Ranking minibinder variants against acylphosphatase

The target is acylphosphatase: MDRWLEVRGKVQNVMFRQTVIRAMQKRGLEGGATNDRQDRNLVRVTLRGDPKRVEELVAALRQGQPINDWGATATSVEDVDAERGLALEAHQVTTASVDNHQWNPNITMFL

The starting binder, and first template, is: SFTEAEIDAHVKSGLGDEIINQLNNSKSPLKASDMKELKKIAHSGNSAAELEKERKAILKIVQAQ

This is the structural model for those sequences.
Amino acid sequence: MDRWLEVRGKVQNVMFRQTVIRAMQKRGLEGGATNDRQDRNLVRVTLRGDPKRVEELVAALRQGQPINDWGATATSVEDVDAERGLALEAHQVTTASVDNHQWNPNITMFL
Amino acid sequence: SFTEAEIDAHVKSGLGDEIINQLNNSKSPLKASDMKELKKIAHSGNSAAELEKERKAILKIVQAQ
């Protein structure tokens, strides 16, 4: 069962997508994240997996703290339905593709 | 390393921060001042002018390596 989010804040071009996707990997989840083309303060997120682990990650995002040392920060997290959501495989960064991007030890992720 | 075409495609798709992150790696870390400037450019927005500035800044770093 997929969960679809619209996450707003300081979230584009601050490594937000990779941070969230790697946080999904740590929790055994699948998902994807995409920068919205029209709204620079919006990232669309899809999560798939154990509902308890999904809720833990969503709750962590909703705390509104920076999630990495680039200062990526969600100021709101909105659940949306399947019509507004993106299919997991359509995202710019996914749990299936994130390892194509070399991990860089010079970034610290807090999520 | 990234080609000019790969840089262009990534920046147009909103993946410029991924390139910047990979350029700043343990084998070839960027100077702190260069990272600060690249982060500033990457955060500035998604207009055509902002994406072109980001593409040029990334390309300059790649070509200097």

Every structure and binding verdict here comes from a computed prediction, not a measurement.

What is the binding outcome of L15→D + H43→R? A large predicted improvement. Binder L15 only grazes the target, whereas D15 forms a salt bridge with target R17 and hydrogen bonds with N13 and N35. In helix 3, R43 trades histidine's packing against target K10 and V14 for packing against W70 and hydrogen bonds to K10 and the D69 backbone. The pose also shifts, and neither mutation can take sole credit. Both enter the template.

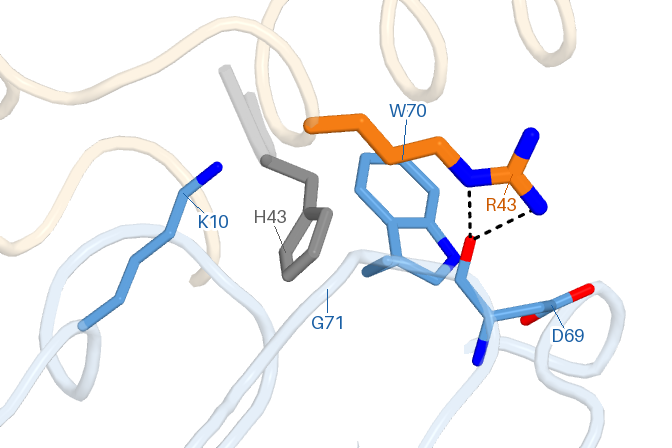
H43→R near target K10, D69 and W70, with the old side chain (gray) overlaid on the new pose, the new one orange and target residues blue. These views use one predicted model apiece and draw its polar contacts as dashes; the discussion ignores those that don't recur across predictions.

Is V11→Y + N24→V tighter, looser or the same? Much looser, by prediction. In the template, the V11 backbone hydrogen-bonds to target N13, and N24 to target N104. Valine cannot make a side-chain hydrogen bond, and tyrosine may be too bulky, but the variant has no reliable pose to check. The template stays.

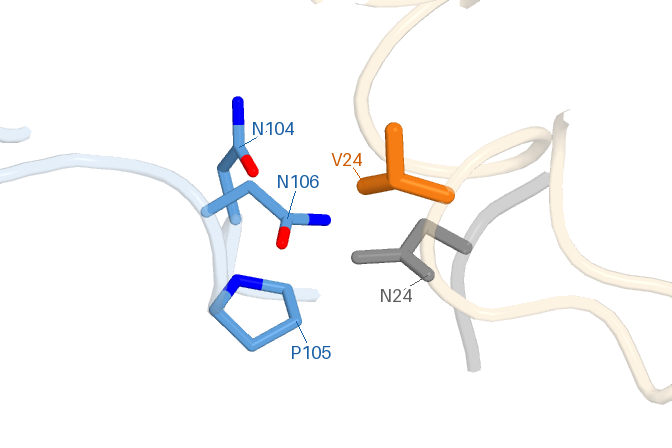
N24→V beside target N104, P105 and N106.

Does the binder bind better with L38→V + K39→E? No, it is predicted to be far worse. Both original residues rest against target W70, and K39 pairs with target D69. The variant cannot be placed confidently, though glutamate would plausibly repel D69. Neither mutation is kept.

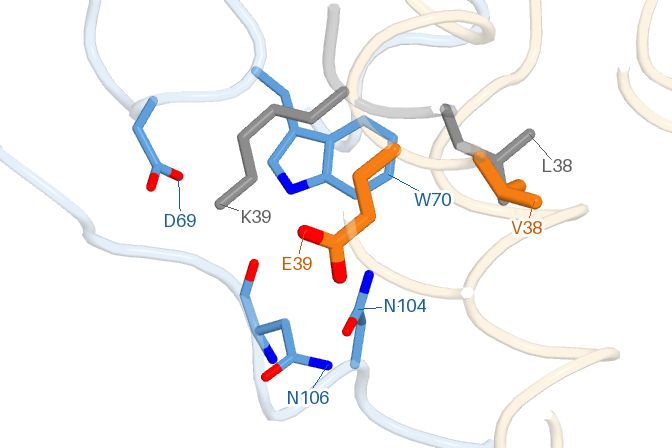
L38→V + K39→E overlaid on the template's pose, near target D69 and W70.

What does E54→L do to binding? It brings a large predicted reduction. Binder E54, in helix 4, only brushes target N13, so its contacts do not explain why the variant finds no convincing pose. The template is unchanged.

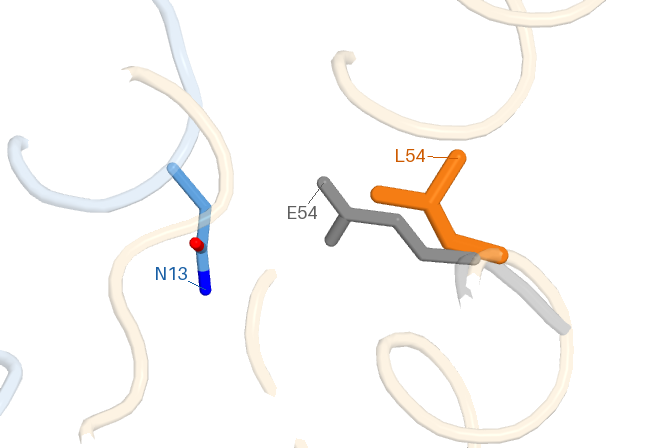
E54→L overlaid on the template's pose, beside target N13.

What is the verdict on Q22→K + E54→L? Tighter, as modelled. Two marginal contacts become packing contacts: binder K22, in helix 2, against target Q102, and L54 against target N13. Since E54→L fares badly alone, its effect seems to depend on context, and Q22→K is not tested separately. Both join the template.

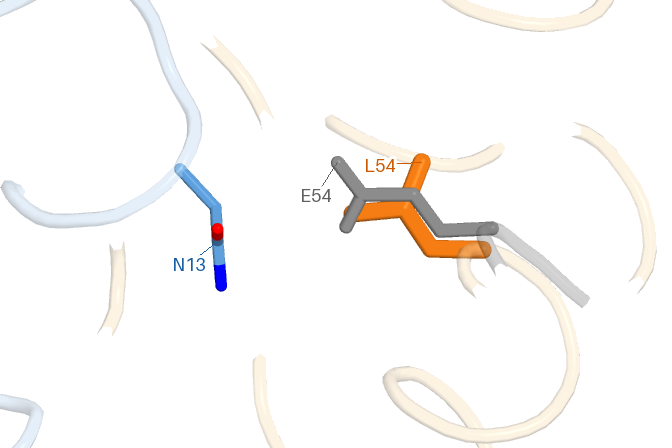
E54→L beside target N13.

Does D17→K + K22→R improve binding? No, the prediction is far worse, with no dependable pose. Binder D17, in helix 2, hydrogen-bonds to the backbone of target V14 and M15 and pairs with target R17. Lysine cannot accept those bonds and reverses the charge, a likelier cause than the conservative change facing target Q102. Both are dropped.

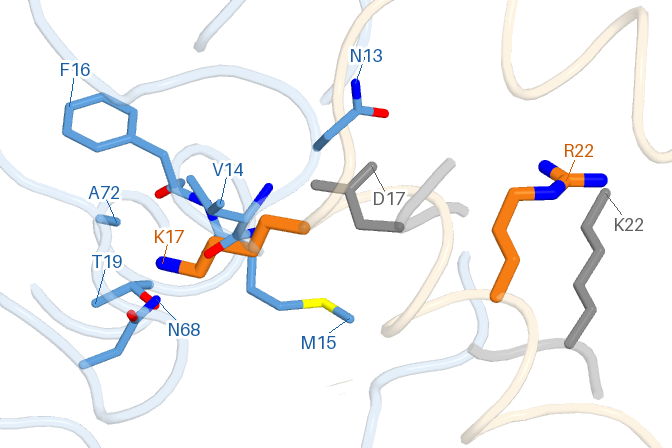
D17→K + K22→R overlaid on the template's pose, near target N13, V14 and M15.

What comes of D15→E + L38→E? A large drop in predicted binding, and an uncertain pose. In the template, D15 reaches target R17, R37 and N35, while L38 lies against target W70. The longer acid may fit that polar network poorly, or a charge may be unwelcome beside the tryptophan. The template stands.

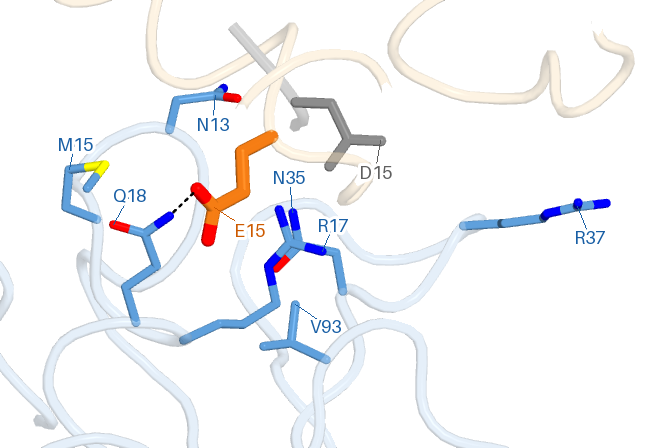
D15→E among target N13, R17, N35 and R37.

Is binding tighter, looser or unchanged with V11→S? Much looser in the model. Binder V11, in helix 1, bonds to target N13 through its backbone, while S11 holds no steady contact. Serine has the same backbone atoms, so valine's side chain probably helps position them. Valine stays.

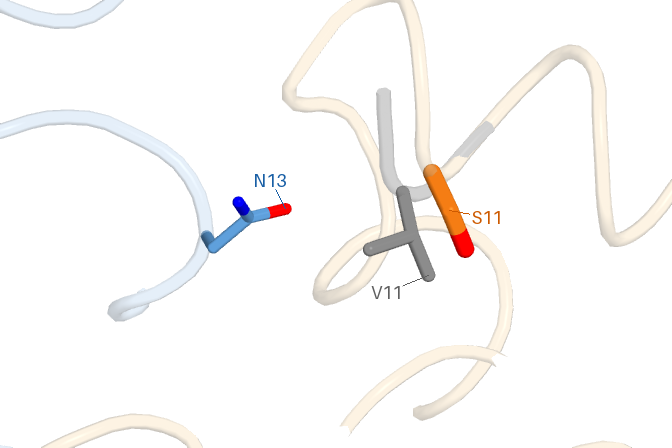
V11→S beside target N13.

Does G16→H make a better binder? No, a far worse one by prediction. Histidine keeps the backbone bond to target N13 and adds packing and another hydrogen bond there, but neighboring binder D17 loses its bond to the target V14 backbone. The added bulk may disturb a close fit, and glycine is retained.

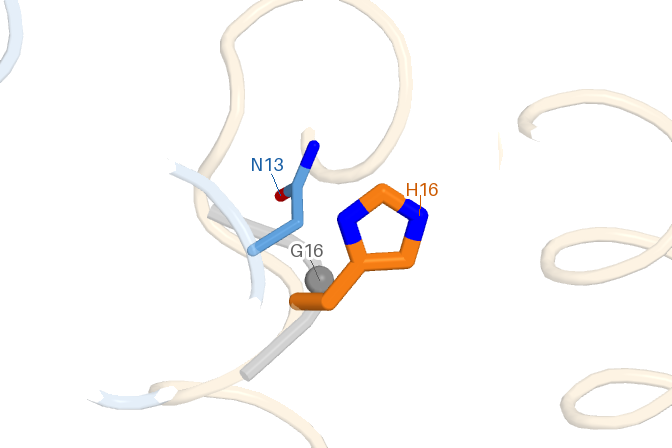
G16→H beside target N13.

What is the outcome of G14→D + G45→N? A large computed reduction, without a trustworthy pose. Both glycines sit in binder loops: G14 bonds through its backbone to target N13 and N35, while G45 hardly meets target K10. Either loop may need glycine's small size or conformational freedom. Neither mutation is adopted.

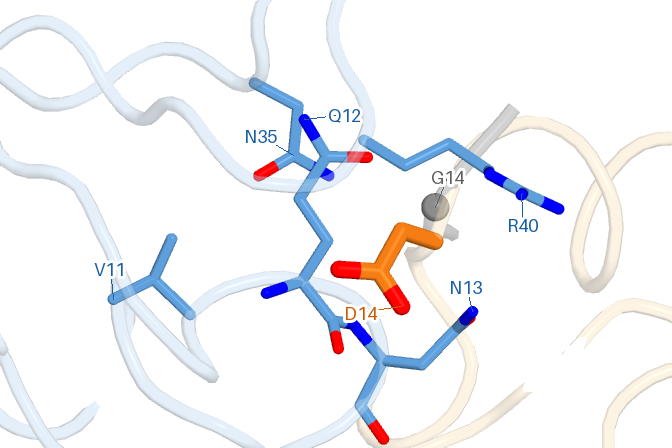
G14→D overlaid on the template's pose, near target Q12, N13 and N35.

Does N46→Q leave binding tighter, looser or the same? About the same, as predicted. This binder loop residue exchanges a hydrogen bond to target N41 for packing against K10 and a bond to the Q12 backbone. The trade appears even, and the template keeps N46.

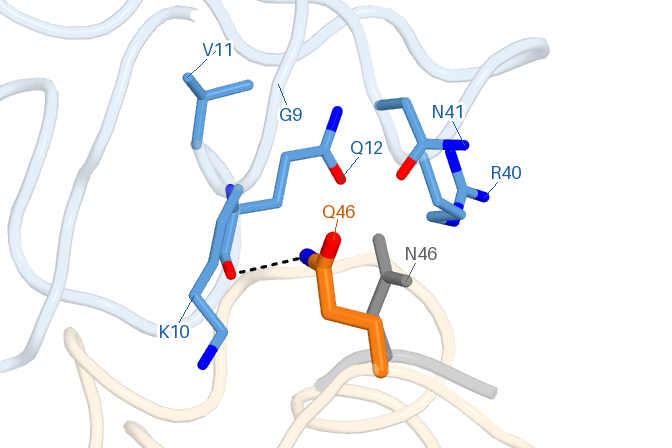
N46→Q among target K10, Q12 and N41.

Is binding better with D17→V + E18→Y? No, it is modelled as far worse. Binder V17 still touches target N13 and M15 but loses aspartate's bonds to the target backbone, and Y18 only skims target H101. Both positions give up salt bridges to target R17, and binder D15 loses target N35. Packing seems a poor substitute for these polar contacts, and the acids stay.

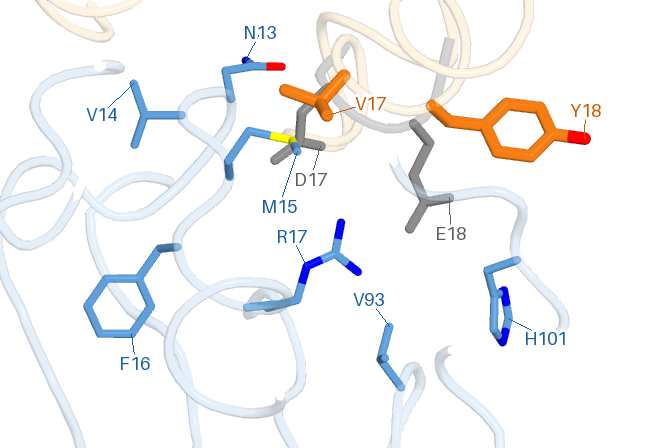
D17→V + E18→Y near target V14, M15, R17 and H101.

How does G14→L + N21→V affect binding? It causes a large predicted reduction. Binder L14 lies against target Q12 and R40 but lacks glycine's backbone bonds, and V21 keeps packing while shedding asparagine's hydrogen bonds. Binder D17 and E18 gain bonds, yet V11 and D15 lose theirs to target N13, suggesting a disturbed fit around that residue. The variant is set aside.

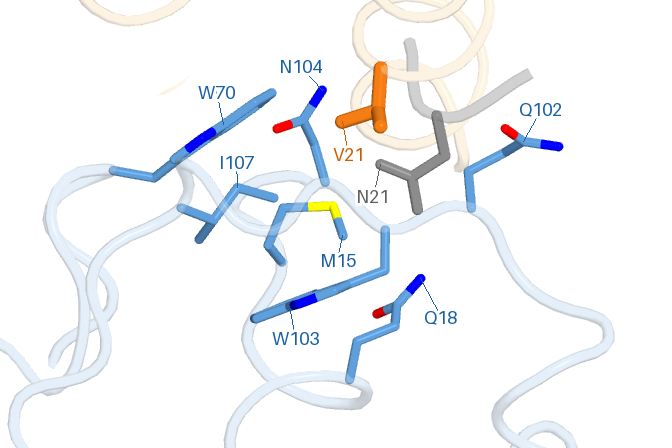
N21→V among target M15, W70, Q102 and W103.

Tighter, looser or the same with E18→R + L38→R? Much looser, the model says. Binder R18 puts a positive charge beside target R17, where there was a salt bridge. R38 keeps contact with target W70 and gains links to D69 and N106, so repulsion at position 18 is the more visible suspect, though unproven. Neither is carried forward.

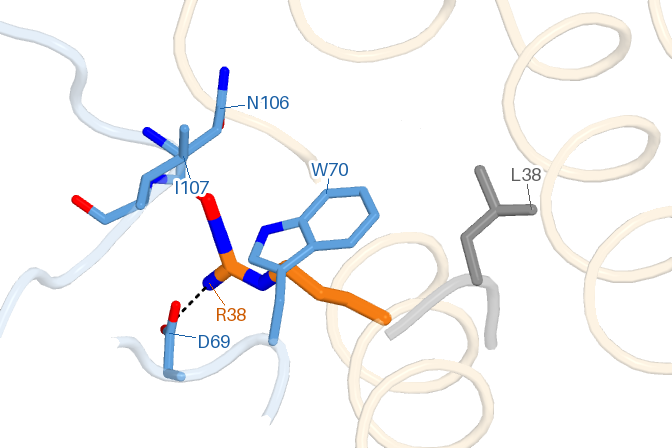
L38→R near target D69, W70 and N106.

Does G14→H + D17→F help the binder? No, predicted binding is far worse, and no clear pose emerges. Rings replace two small binder residues that hydrogen-bond to the target backbone from N13 to M15, probably crowding that loop. The template holds.

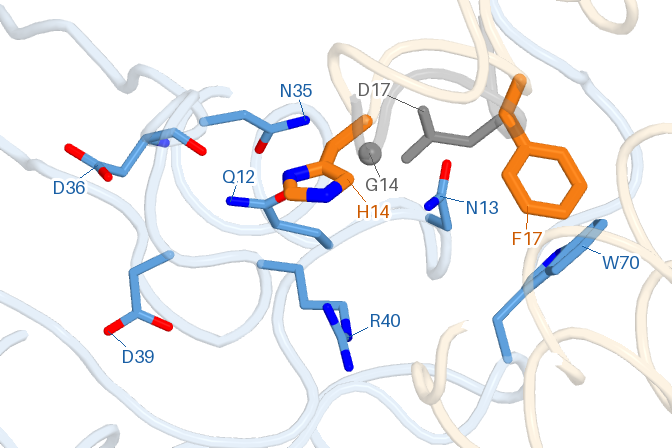
G14→H + D17→F near target N13, N35, R40 and W70.

What is the binding outcome of N21→Q? A predicted improvement. Binder N21 lies against target M15, W103 and N104 and bonds to Q18 and the Q102 backbone. Q21 gives up those bonds and settles against target M15, W70 and Q102, while binder E18 gains hydrogen bonds to target Q18 and H101. The longer side chain may seat helix 2 better. This becomes the template.

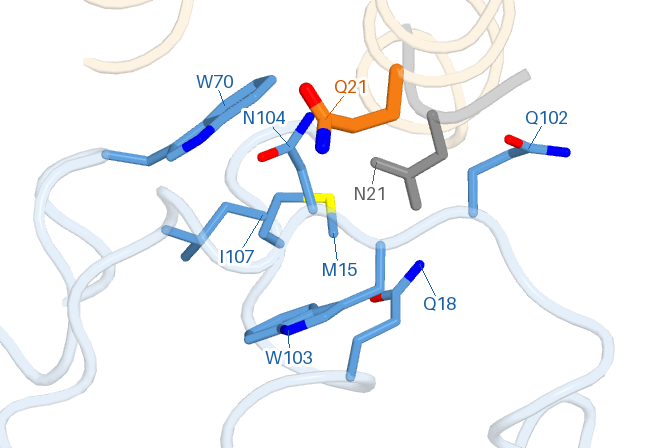
N21→Q among target M15, Q18, W70 and Q102.

What is the verdict on L51→K? Much looser, by computation. Binder L51, in helix 4, leans on target R40, where lysine brings a like charge and probably repulsion. Helix 3 gains contacts with target N106, but binder Q21 loses target W70 and Q102, and E18 loses target H101. Leucine stays.

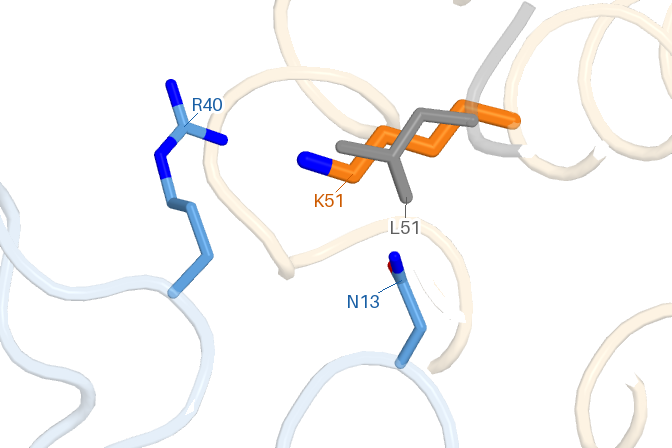
L51→K near target N13 and R40.

Does the binder do better with L54→A? No, far worse in the prediction. Alanine appears too short to reach target N13 as leucine does. Helix 3 again gains contacts with target N106, while binder E18 loses its hydrogen bonds and Q21 leaves target W70. L54 is kept.

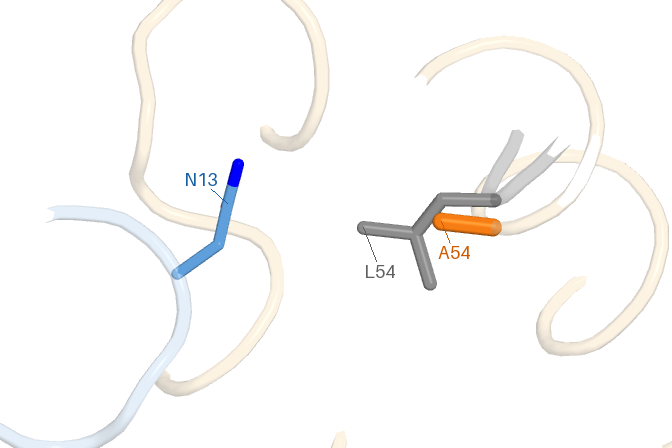
L54→A beside target N13.

What results from E18→Y + L51→K? A large loss of predicted binding. Binder Y18 forfeits glutamate's links to target R17, Q18 and H101, and K51 again faces target R40. Since L51→K is very damaging alone, tyrosine's share is unclear. Neither is retained.

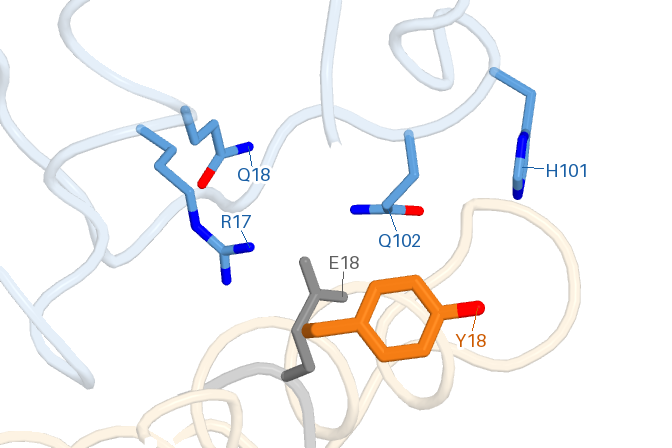
E18→Y near target R17, Q18 and H101.

The best design overall carries L15→D + N21→Q + Q22→K + H43→R + E54→L and ranks far above the start, with a confidently predicted interface: SFTEAEIDAHVKSGDGDEIIQKLNNSKSPLKASDMKELKKIARSGNSAAELEKLRKAILKIVQAQ

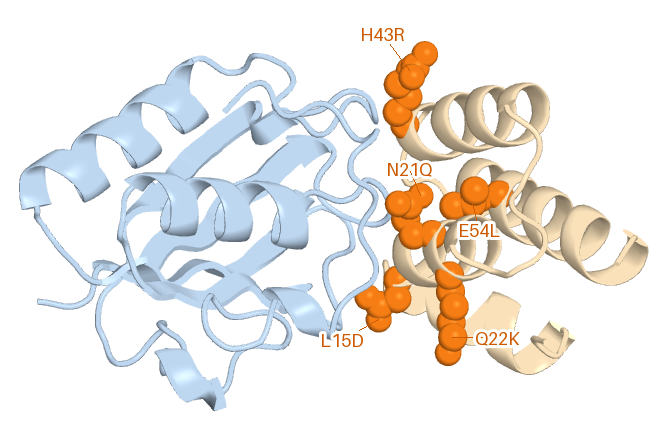
The final complex, with the target pale blue, the binder pale orange and side chains that differ from the start as orange spheres.

The predictions favor a binder that fits closely against the target loop from N13 to M15. That means valine at binder position 11 and glycines at 14 and 16, all bonding to target N13 through their backbones. Acids suit the neighboring binder positions: D15 and E18 pair with target R17, while D17 bonds to the loop's backbone.

Around this core, the favored binder surrounds target W70 with I20, Q21, K39 and R43, with K39 also pairing with target D69. Binder K22 and N25 engage the target stretch from Q102 to N104, leucines at 51 and 54 cover target R40 and N13, and position 46 accepts either asparagine or glutamine.

The predictions disfavor positive charges facing target R17 or R40, bulk at binder positions 14 and 16, replacing the acids at 17 and 18, and smaller side chains at 11 and 54. Extra contacts are no guarantee of better predicted binding, especially when they cost hydrogen bonds to the target loop.